Variants of a minibinder against a Sphingobacterium lipocalin-like protein

The target was a lipocalin-like domain-containing protein from Sphingobacterium, possibly represented here by a single domain. Its site was a set of β-strands with both hydrophobic and polar side chains, together with nearby loops and a partly helical N-terminal segment.

Target sequence: MKMKLTYAAVLGLMSLAIVGCSKDDDPKPVNFKDHNVTATITLSKEFKKAEQDNFSVTISGGKENGTFVDWDVNGTKRTDDIVHLGTDDFDGGKTIVLKSLEKFQFGSLDFGGFEFGNTPYTVTWKIEDNGKVLDEGSKVVVKDADPKFLKMFSFNEID

Starting design, an 89-residue minibinder: RRLYSLKIFIGPNGEVIIFLPDDVDPAEVFRSVDGIEVLEEDDDSVTIRVDTPLGSVTVTVDKDTYEATPHSVPSDGEMAFLTAFFFVD

All structures, and each edit's effect on binding, were computed rather than measured. Every variant was made from, and compared with, the best design so far, called the working design. Edits always refer to binder residues.

1. F85I ranked far lower than the starting design. In binder strand 7, F85 had rested against target F106, G107 and N156, whereas the isoleucine variant could not be placed reliably. A shorter, β-branched side chain may have been unable to cover the same surface as the flat ring.

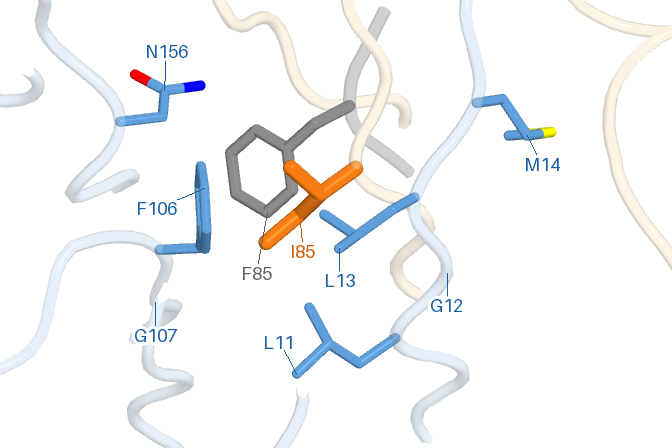
Close-up of F85I, with the old side chain in gray, the new one in orange and target residues, including F106, G107 and N156, in blue. These views use one predicted model apiece and draw its polar contacts as dashes; the description keeps to bonds found in a majority of the models.

2. K7Q was predicted to destabilize the complex severely. From binder strand 1, K7 had formed a salt bridge with target D110, hydrogen-bonded to S108 and the F153 backbone, and lain against M152 and S154. Glutamine lacks lysine's charge and some of its reach, which probably explains why no dependable binding mode emerged.

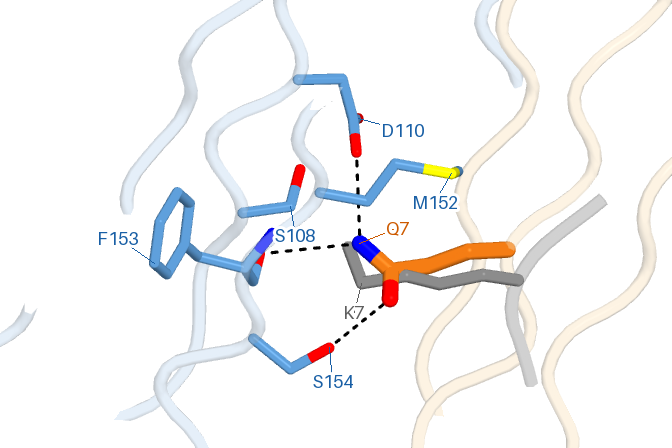
K7Q with target S108, D110, M152, F153 and S154.

3. D34L left the ranking essentially unchanged and was not kept. Either side chain at this binder loop position only grazed target S15. The binder shifted, its K7 gaining a hydrogen bond to target S154 while its L3 lost a backbone hydrogen bond to target N156.

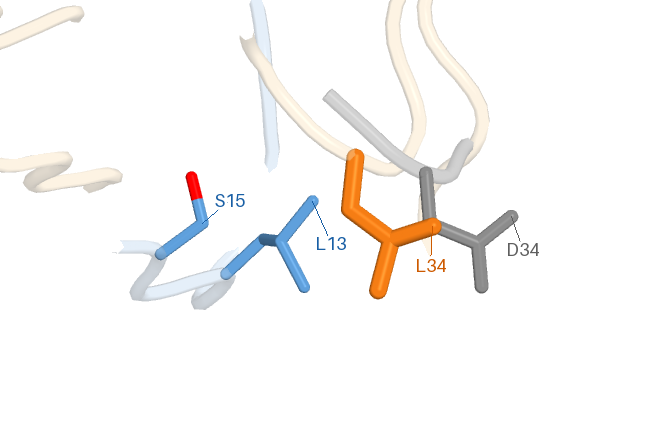
D34L with target L13 and S15.

4. S32R and E78H together ranked worse. Binder S32, in helix 1, had made marginal contact with target A17, and binder E78, in a loop, had leaned on target T6. The variant's placement was uncertain, and the loss could not be assigned to either edit.

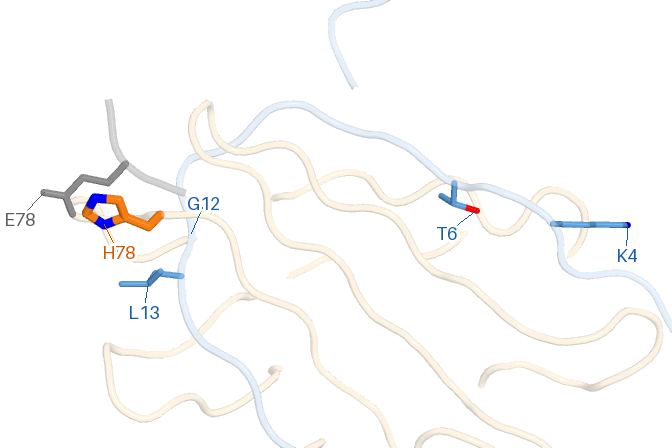
E78H with target K4, T6, G12 and L13.

5. With L3H, the design ranked lower. Binder L3, in strand 1, had nestled against target F32, N156 and I158, with a backbone hydrogen bond to N156. The variant gave no trustworthy arrangement, but polar histidine plausibly suited this largely hydrophobic patch less well.

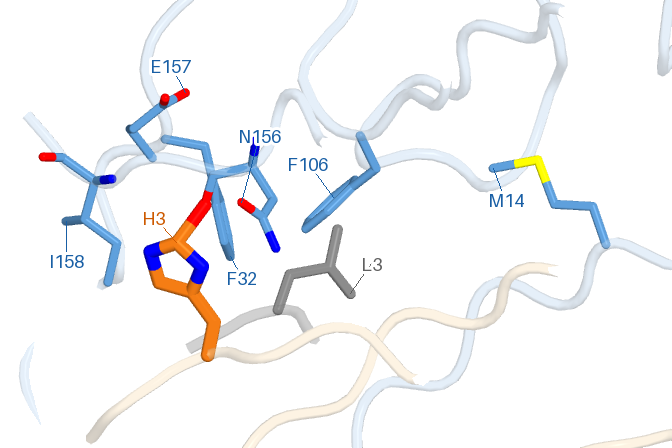
L3H with target residues including F32, N156 and I158.

6. F9A ranked higher and became the working design. The phenylalanine in binder strand 1 had contacted target F114 and L150, whereas alanine only brushed L150 and M152. The binder repositioned, bringing its E15 and I17 against target K148 and its E28 into a hydrogen bond with the target L5 backbone, while its F85 left target F106. Removing the ring may have let neighboring residues settle closer.

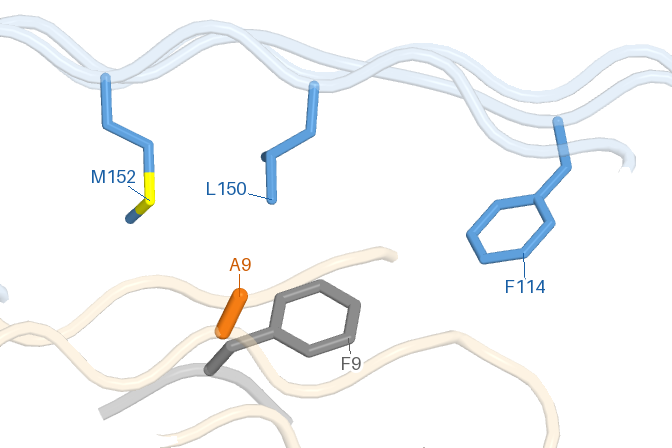
F9A with target F114, L150 and M152.

7. Combining F85I with F86L gave a much worse rank. In the working design, binder F85 had shared a backbone hydrogen bond with target A9 and contacted target A9, L11, S154 and N156, while binder F86 had met target L5 and A8. No reliable complex was obtained. Given variant 1, F85I may have sufficed for the loss, leaving the effect of F86L unknown.

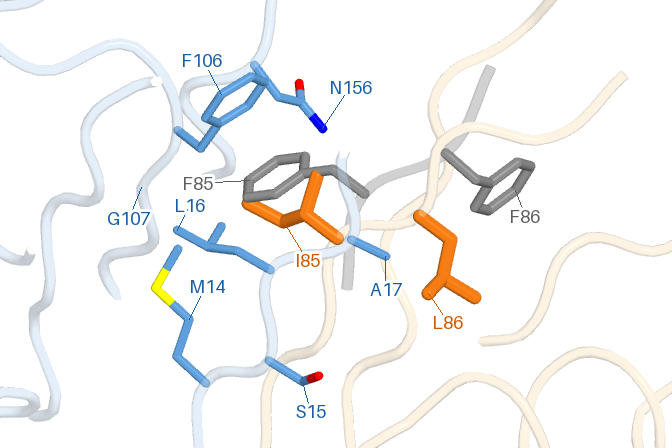
F85I and F86L with target residues including A17, F106, G107 and N156.

8. F85L also ranked far below the working design. Its placement was too uncertain to show what became of the ring's contacts, including those with target S154 and N156. Because leucine is not β-branched, the failure of both aliphatic replacements suggested a need for phenylalanine's size or aromatic face.

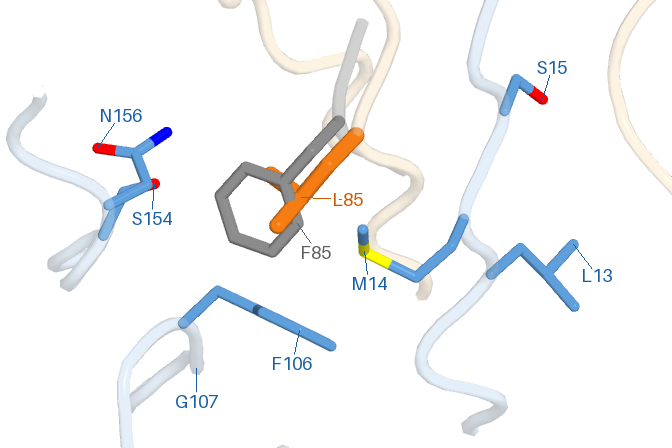
F85L with target residues including F106, G107, S154 and N156.

9. F19E was predicted to stabilize the complex and was carried forward. In binder strand 2, glutamate lay against target M152, as phenylalanine had. As the binder moved, its K7 gained packing with target F153 and S154, and its N13 with target F114. Binder F81 left target M152, and binder E28 and D89 lost hydrogen bonds to target L5 and T6, respectively. The benefit may have come from a slimmer side chain, since the new charge had no evident partner.

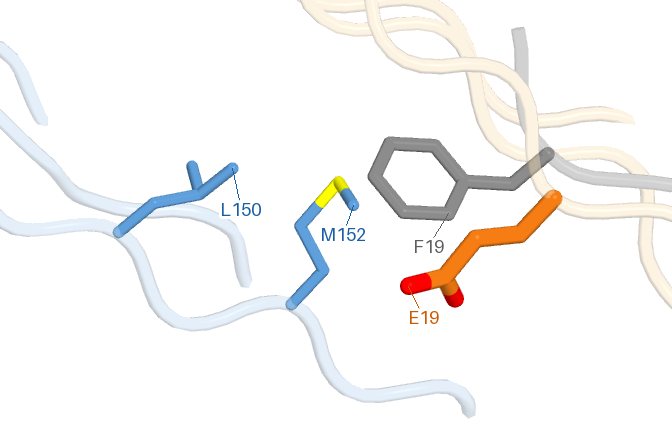
F19E with target L150 and M152.

10. N13D ranked about level with the working design, which was retained. In this binder loop, asparagine had touched target F114 and F116, but aspartate kept only F114. The binder shifted and its E15 lost packing with target K148, at no apparent net cost.

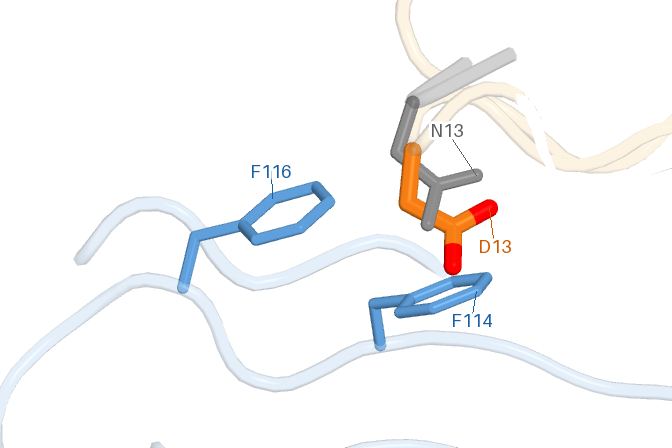
N13D with target F114 and F116.

11. E15D made no appreciable difference to the ranking and was not adopted. The shorter acid in binder strand 2 kept the salt bridge to target K148 without the accompanying packing, and binder M79 gained contact with target G113. Charge may have mattered more than length here.

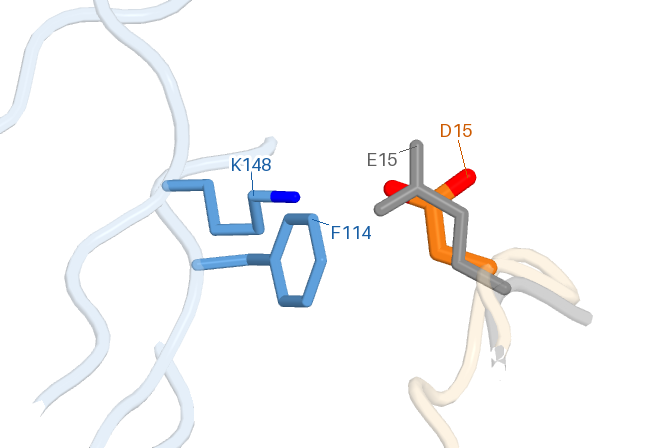
E15D with target F114 and K148.

12. The pair D51E and A84S ranked lower. In binder strand 4, D51 had skimmed target L13, whereas glutamate found no consistent partner. In strand 7, A84 had scarcely reached target A9, whereas serine lay against target Y7 and hydrogen-bonded to its backbone in a shifted complex. These contacts did not explain the decline, and neither edit was tested alone.

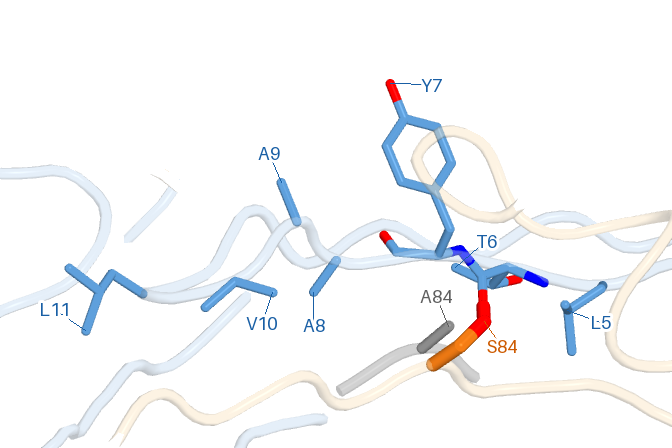
A84S with target residues L5 through L11.

13. A9I ranked far worse. Binder A9 had by now settled against target L150, but isoleucine met M152 instead. The binder moved, and although its L82 reached target L11, its K7 lost the hydrogen bond to the target F153 backbone and packing with F153 and S154. Together with F9A, this suggested that bulk at position 9 hindered the seating of strand 1.

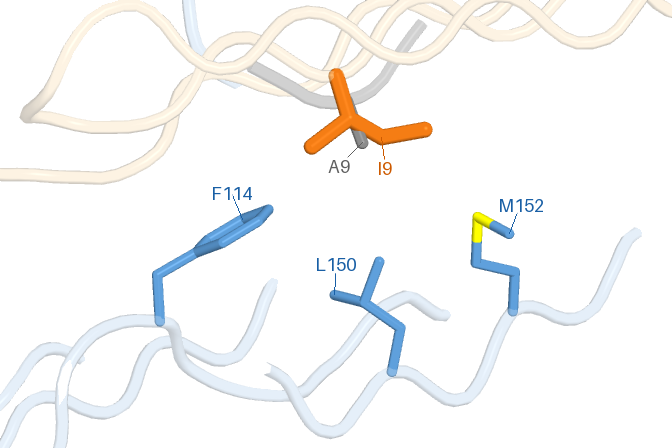
A9I with target F114, L150 and M152.

14. F81I was predicted to destabilize the complex greatly. The ring in binder strand 7 had spanned target T58, D110, F111 and L150, of which isoleucine retained only D110. In the altered arrangement, binder M79 and T83 lost hydrogen bonds to target S56 and D110, respectively, and binder N13 left target F114. Isoleucine was probably too small to bridge these target strands.

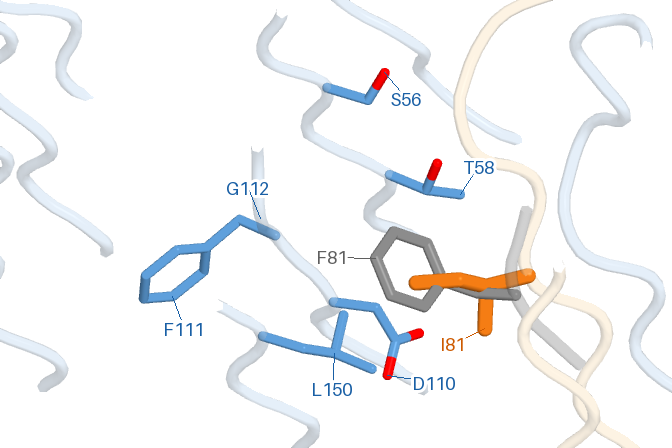
F81I with target residues including T58, D110, F111 and L150.

15. Y4A with A80H ranked better, and both edits were kept. Binder position 4, in strand 1, remained in only glancing contact with target N156. In strand 7, A80 had lacked a stable partner, whereas histidine packed against and hydrogen-bonded to target Y7. The complex shifted: binder E15 traded packing with target K148 for F114, binder F81 regained target M152, and binder K7 and N13 lost packing with target F153 and F114, respectively. The Y7 contact may have contributed, but the edits were not separated.

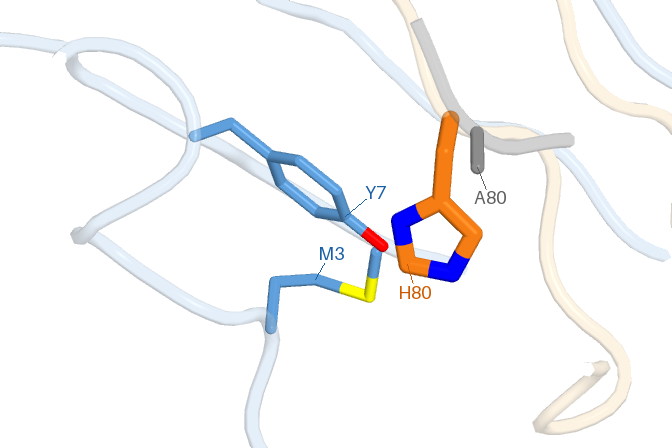
A80H with target M3 and Y7.

The best design overall was variant 15, carrying Y4A, F9A, F19E and A80H. It ranked far higher than the start, and its interface was predicted with confidence.

Final sequence: RRLASLKIAIGPNGEVIIELPDDVDPAEVFRSVDGIEVLEEDDDSVTIRVDTPLGSVTVTVDKDTYEATPHSVPSDGEMHFLTAFFFVD

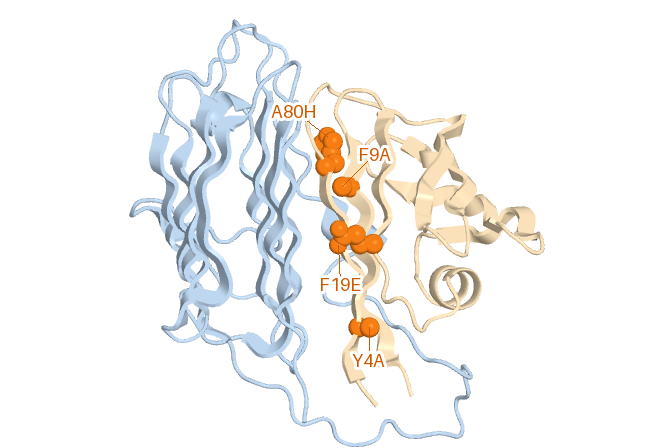
The whole final complex, with the target in pale blue, the binder in pale orange and side chains that differ from the start as orange spheres.

Against this target, the predictions favored an interface carried by binder strands 1 and 7. In strand 1, they preferred hydrophobic leucine at position 3 against target F32 and I158, lysine at 7 to pair with target D110, and a small residue at 9 beside target L150. In strand 7, they preferred phenylalanine both at 81, over target T58, F111 and L150, and at 85, over target F106, G107 and N156. Histidine at 80, facing target Y7, was favored in combination with alanine at 4. In binder strand 2, glutamate outranked phenylalanine at 19, and either acid served at 15. The changes to avoid were aliphatic replacements at 81 or 85, neutral glutamine at 7, bulk at 9 and polar histidine at 3.